User: The target is a response regulator receiver domain-containing protein from Burkholderiaceae.

Target sequence: MDPFAPAPKVTVWRMPRPASLQNHLLMIADDDQLACQSAAQVLRLAGFEVLTAYSGQEALRLARAAQPAVAILDLSMRIGNGWDTATTLRDEAQEMLLIAHTGFSTHSEWQRAESCGFDAYFVKPCDHDRLIGLIREFLGSCPRANSD

Starting nanobody, numbered sequentially along the chain: QVQLQESGGGLVAAGGSLRLSCAASGNSISDKTMGWYRQAPGKERELVASINSDGNTGYADSVKGRFTISRDNAKNTVYLAMASLKPEDTAVYYCAAGWNFDWYPLPGKPSAYQYWGQGTQVTVSS

A model of the two together, with the target as the first chain:
Amino acid sequence: MDPFAPAPKVTVWRMPRPASLQNHLLMIADDDQLACQSAAQVLRLAGFEVLTAYSGQEALRLARAAQPAVAILDLSMRIGNGWDTATTLRDEAQEMLLIAHTGFSTHSEWQRAESCGFDAYFVKPCDHDRLIGLIREFLGSCPRANSD
Amino acid sequence: QVQLQESGGGLVAAGGSLRLSCAASGNSISDKTMGWYRQAPGKERELVASINSDGNTGYADSVKGRFTISRDNAKNTVYLAMASLKPEDTAVYYCAAGWNFDWYPLPGKPSAYQYWGQGTQVTVSS
């Protein structure tokens, strides 16, 4: 496969199936603060509770503290740093839905994201309906750890 | 959220044709990627064909040119038209629905599909 061929607009490699979820909290990590806030607002209007992180370091701290059910990570956060953040997030949260939302649009970057443990990959500009639908599908398919 | 029911299986002579149907209920399939998988005795479940929400299709090499997947969103139904059937096509055929992902460059993995039917038996006699 040509490593410079375009990646698919939306990919799902797997849907995690945790035995239960502690919460339905989302986290968005993107060092473009305006883009991050705009994406978070779209998700909040769709009914989600969303945390924002503007660096890889902040994303890791929030993930450890809040244990979100879903993380959406921009891989272009500082060269090389977004990839390390993704690997660490996957290692520390095996059952989290980990979504890449990135301007990286080549097949080689797409393959690298699968190798880092991403469950899904969305090429910017975001198809918000499909992103919301994926998150709803995931959250609706997992039982909560505590009833009510 | 989506319940899938296959039909149209049966016994058919080699060289014959069958058309499988997968009726969905509980929710619309218009925003889903749909697939057909099959499992022969003693073998792992394998992809046969898939179709995404935009109508783009993918096929296993072993069925390419003989099988056609299609969808009718108005009837909430997916079809697998099978022609030039061979004894090697004998298997239980499963319909699967996954969240709306694009096909490229790899066929969807079973892990991408959340909903599965109970299967329909296809037997091709020599």

Model: All structures and effects on binding here are computed predictions, plausible but not measured.

User: What does Lys32Arg in the binder's CDR1 do?

Model: It is predicted to improve binding greatly and is carried forward. Both side chains form a salt bridge with target Glu137, though arginine's broad guanidinium group may pair better with the carboxylate. CDR3 contacts also shift: binder Phe101 gains target Val10, and binder Tyr104 trades target Pro8 for Thr11 and Trp110.

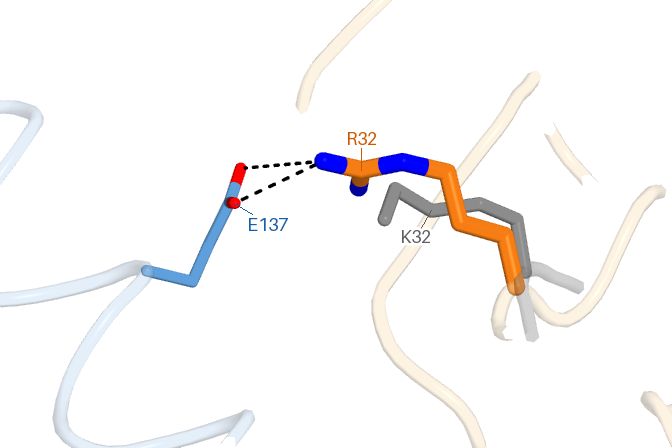
Lys32Arg beside target Glu137, with the old side chain gray, the new one orange and target residues blue. These views use one predicted model apiece and draw its polar contacts as dashes; the text goes by what most predictions agree on, which may be fewer bonds.

User: What about Gly108Ile in CDR3?

Model: This change is predicted to impair binding severely compared with the best design so far. The glycine has no steady target contact, yet the variant cannot be placed reliably. The loop may need glycine's backbone freedom here.

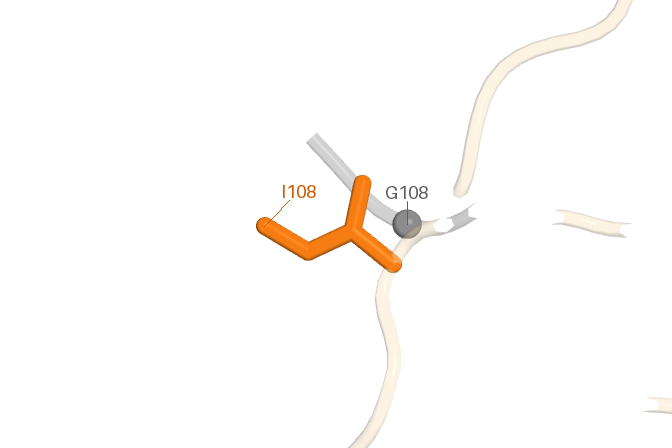
Gly108Ile laid onto the earlier pose, with no target residue close enough to draw.

User: And Trp103Gly, in the same loop?

Model: It is predicted to impair binding sharply. The tryptophan only grazes target Pro8, so contacts do not explain why the pose becomes uncertain. Its ring might support the loop's own shape.

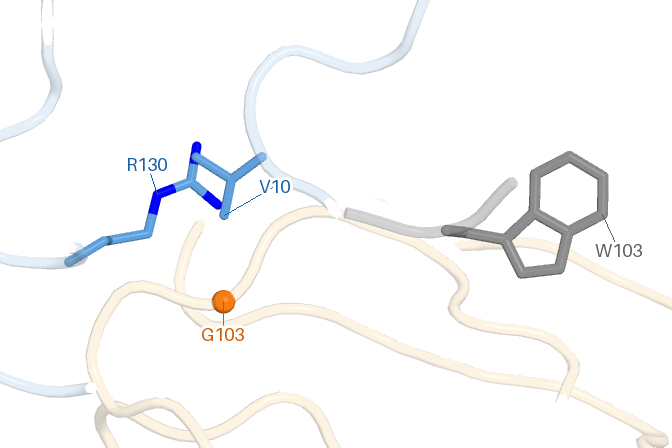
Trp103Gly laid onto the earlier pose, with target Val10 and Arg130.

User: How does Tyr104Gly fare next door?

Model: A large impairment of binding is predicted. The tyrosine rests against target Thr11 and Trp110, and with glycine no dependable pose emerges. Removing the ring probably both costs packing and loosens the loop.

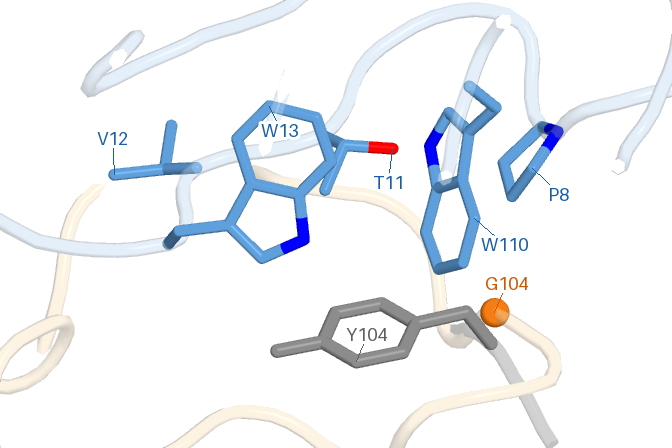
Tyr104Gly with target Pro8, Thr11, Val12, Trp13 and Trp110.

User: What happens with Ser111Met, further along CDR3?

Model: This step is predicted to impair binding heavily. The serine hydrogen-bonds to the backbone of target Trp13, lies against Arg14 and pairs backbone to backbone with Met15. Methionine leaves the placement unresolved, plausibly because it lacks the hydroxyl and is too long for such a close approach.

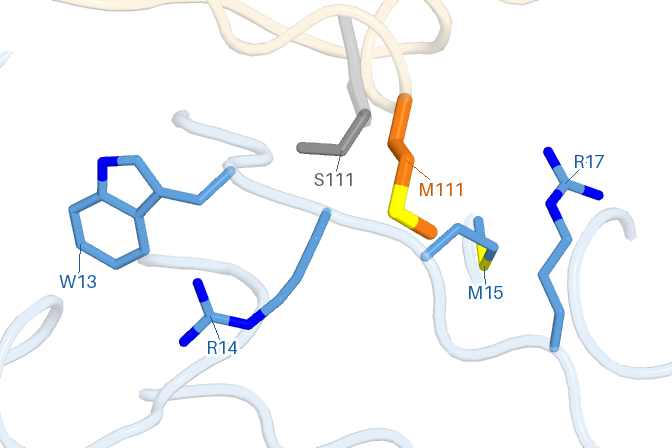
Ser111Met with target Trp13, Arg14, Met15 and Arg17.

User: And Phe101Glu in CDR3?

Model: Glutamate is predicted to impair binding greatly. The phenylalanine covers target strand residues Val10, Thr11 and Val12, whereas the variant has no convincing fit. Burying a charge against those valines is likely costly.

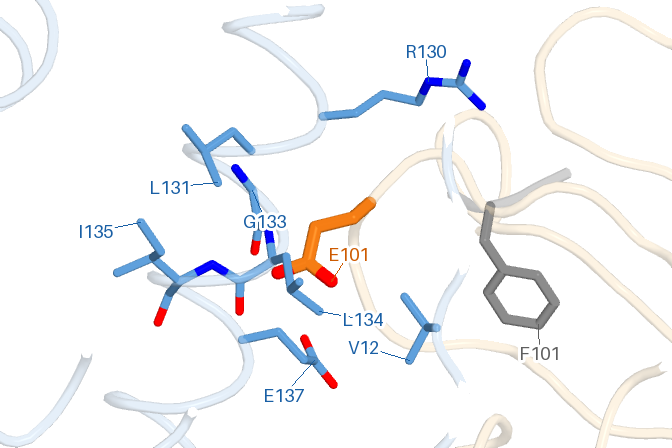
Phe101Glu laid onto the earlier pose, with target residues including Val12, Arg130 and Leu134.

User: What does Trp99Val do in that loop?

Model: It is predicted to improve binding, and joins Arg32 in the best design so far. Tryptophan hydrogen-bonds to the backbone of target Arg130 and touches Gly133 and Leu134. Valine instead sits against Leu134 and Glu137, so a compact hydrophobic group may suit this helix better. The gain comes even though binder Phe101 loses target Thr11, and binder Tyr104 loses both Thr11 and Trp110.

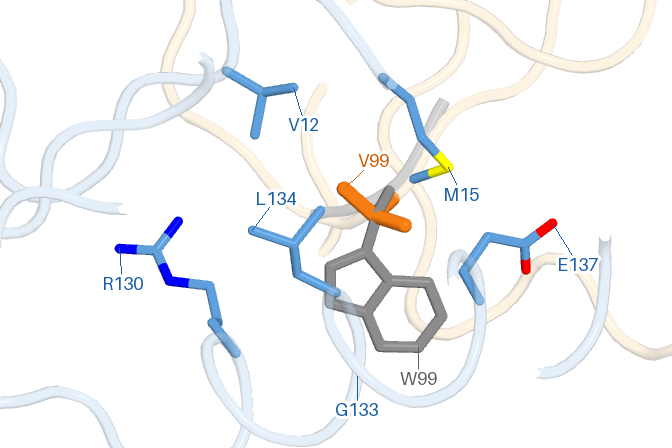
Trp99Val with target residues including Arg130, Gly133, Leu134 and Glu137.

User: How about Gln114Arg, near the end of CDR3?

Model: The change is predicted to impair binding severely. Glutamine lies against target Met15, and with arginine the complex becomes uncertain. A longer, positive side chain may crowd the site or be repelled by nearby target Arg17.

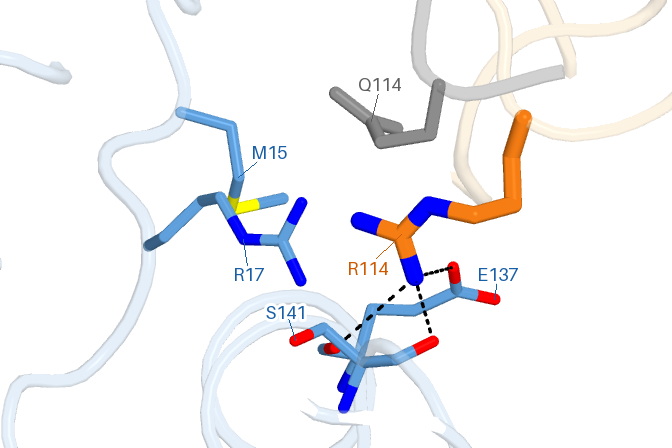
Gln114Arg with target Met15, Arg17, Glu137 and Ser141.

User: Back at binder position 99, what does Val99Phe do?

Model: It is predicted to impair binding greatly, so valine stays. Phenylalanine keeps target Leu134 and adds Val12, Arg130 and Gly133, but gives up Glu137. Binder Tyr115 also loses its hydrogen bond to Glu137. Both aromatics tried here trail valine, suggesting that a ring fits this helix less well despite reaching further along it.

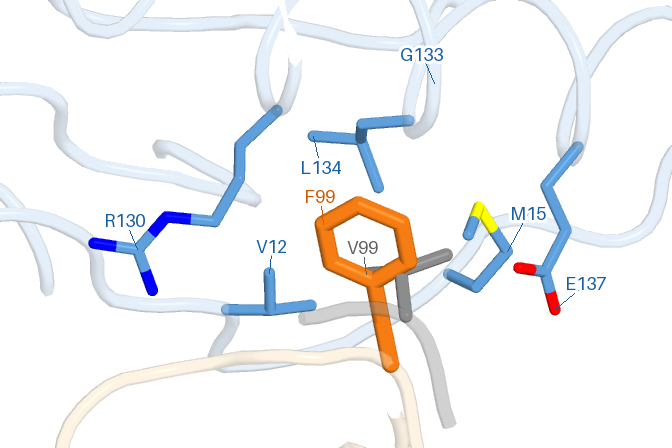
Val99Phe with target residues including Val12, Arg130, Leu134 and Glu137.

User: And the neighboring Asn100Gln?

Model: This is predicted to impair binding sharply. Asparagine nestles against target Arg130, while glutamine yields no trustworthy pose. The amide is retained, so the extra length may be the problem.

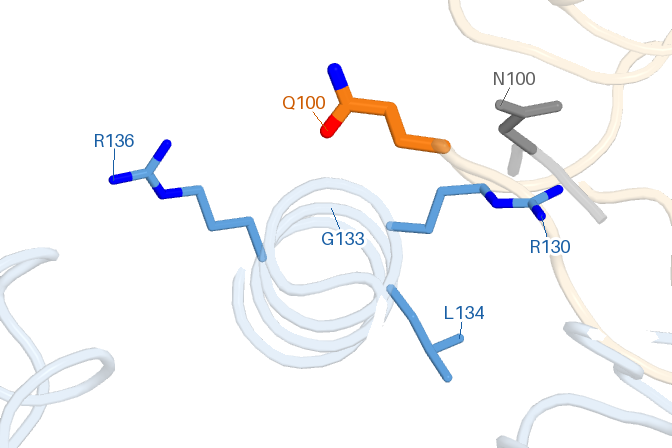
Asn100Gln laid onto the earlier pose, with target Arg130, Gly133, Leu134 and Arg136.

User: What comes of Phe101Tyr?

Model: Adding the hydroxyl is predicted to impair binding heavily. Phenylalanine now contacts target Val10 and Val12, and the tyrosine variant cannot be positioned with confidence. Together with the glutamate result, this suggests a hydrophobic site that tolerates polar groups poorly.

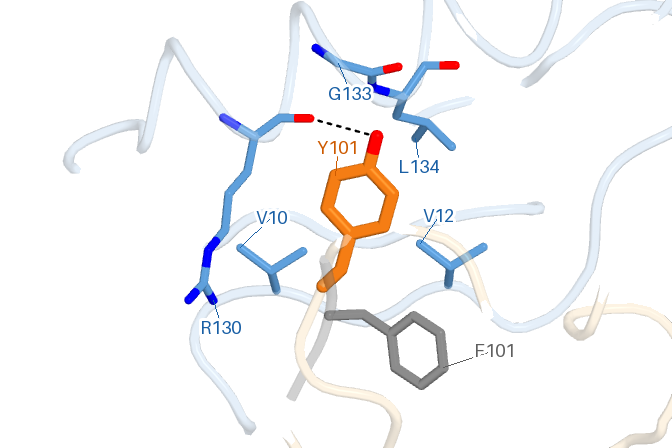
Phe101Tyr with target Val10, Val12, Arg130, Gly133 and Leu134.

User: How does Asn100Trp compare with the best design so far?

Model: It is predicted to impair binding by a wide margin. Asparagine's contact with target Arg130 gives way to an uncertain arrangement. Tryptophan can stack on arginine, but there may be no room for it here.

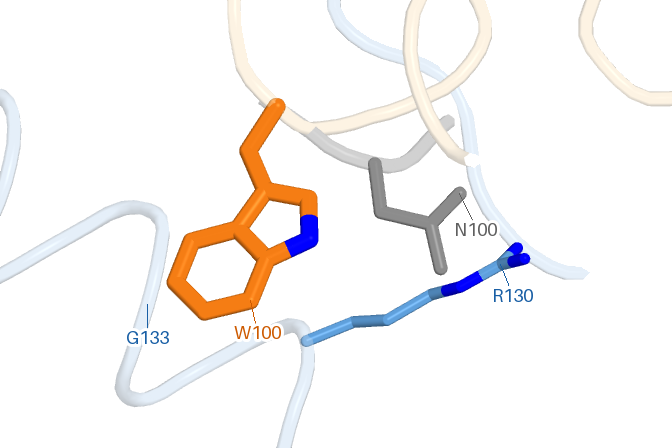
Asn100Trp with target Arg130 and Gly133.

User: What about Leu106Gly, in the middle of CDR3?

Model: This step is predicted to improve binding and is kept. Leucine touches target Trp110, while glycine makes no lasting contact. Binder Tyr104, however, regains target Thr11 and Trp110 and adds Trp13. Less bulk or more flexibility may let that tyrosine settle onto the target.

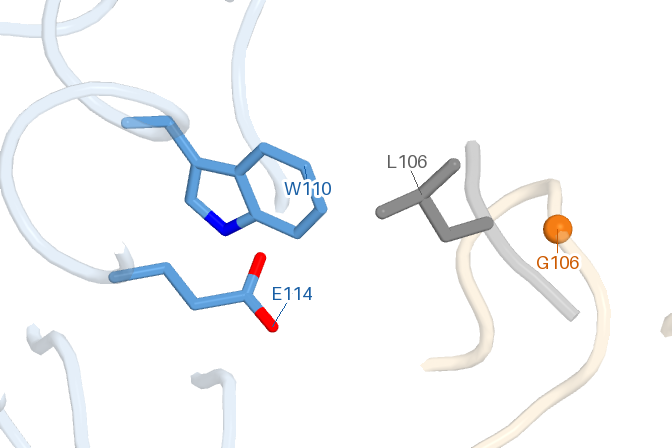
Leu106Gly with target Trp110 and Glu114.

User: And Tyr113Ser, later in the loop?

Model: Serine is predicted to impair binding greatly. The tyrosine hydrogen-bonds to target Arg17 through its backbone, which serine could also do, so that contact does not explain the loss of a reliable pose. The ring may brace CDR3.

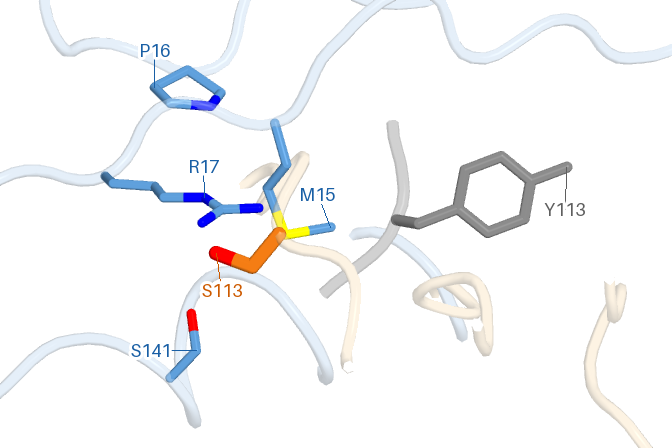
Tyr113Ser laid onto the earlier pose, with target Met15, Pro16, Arg17 and Ser141.

User: What does Asn100Ser do?

Model: It is predicted to impair binding severely. Asparagine lies against target Arg130, and serine leaves the binder's placement in doubt. Smaller, longer and bulkier replacements all fare poorly, which suggests that asparagine's particular geometry matters.

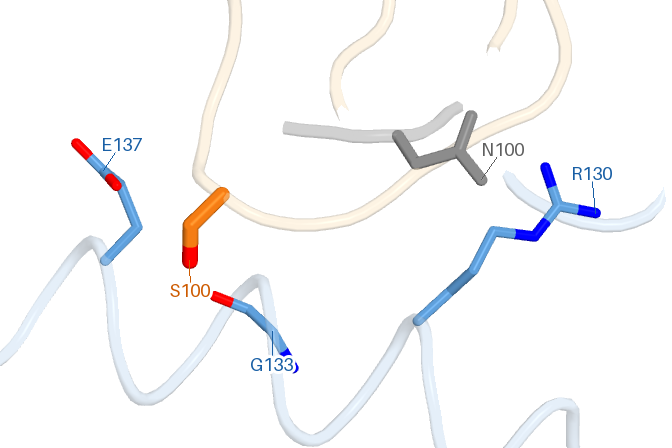
Asn100Ser laid onto the earlier pose, with target Arg130, Gly133 and Glu137.

User: Which design is best overall, and what does this target want?

Model: The best is Lys32Arg/Trp99Val/Leu106Gly, a combination predicted to improve binding greatly over the start, with a confidently modelled interface.

Its sequence: QVQLQESGGGLVAAGGSLRLSCAASGNSISDRTMGWYRQAPGKERELVASINSDGNTGYADSVKGRFTISRDNAKNTVYLAMASLKPEDTAVYYCAAGVNFDWYPGPGKPSAYQYWGQGTQVTVSS

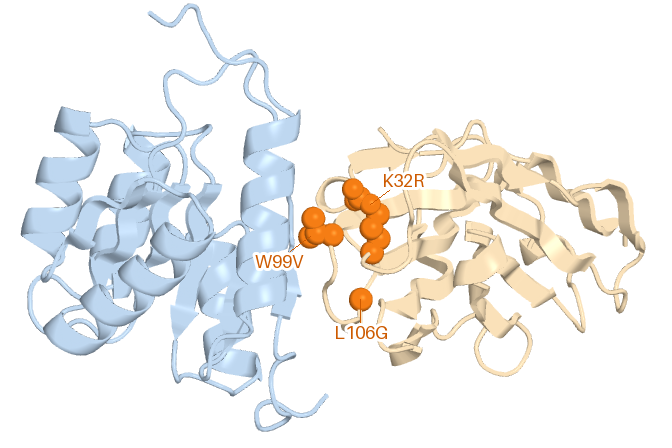
The whole final complex, target pale blue and binder pale orange, with side chains that differ from the start as orange spheres.

The predictions favor a CDR3 that follows the target from Lys9 to Arg17, with hydrogen bonds from binder Asp102, Ser111 and the Tyr113 backbone. They favor a nonpolar ring at binder 101 against target Val10 and Val12, and tyrosine at 104 against target Thr11, Trp13 and Trp110, apparently helped by glycine at 106.

Along the target's helices, they prefer compact valine at binder 99 by Leu134, asparagine at 100 by Arg130, and arginine at 32 paired with Glu137, which binder Tyr115 also hydrogen-bonds. Binder Asp102 and Lys109 form modelled salt bridges with target Arg130 and Glu114 respectively, though no step tests them.

In the binder, the predictions argue against aromatics at 99, polar groups at 101, bulk at 108 or 111, arginine at 114, replacing Asn100, and stripping the rings from 103, 104 or 113, even where they make little direct contact.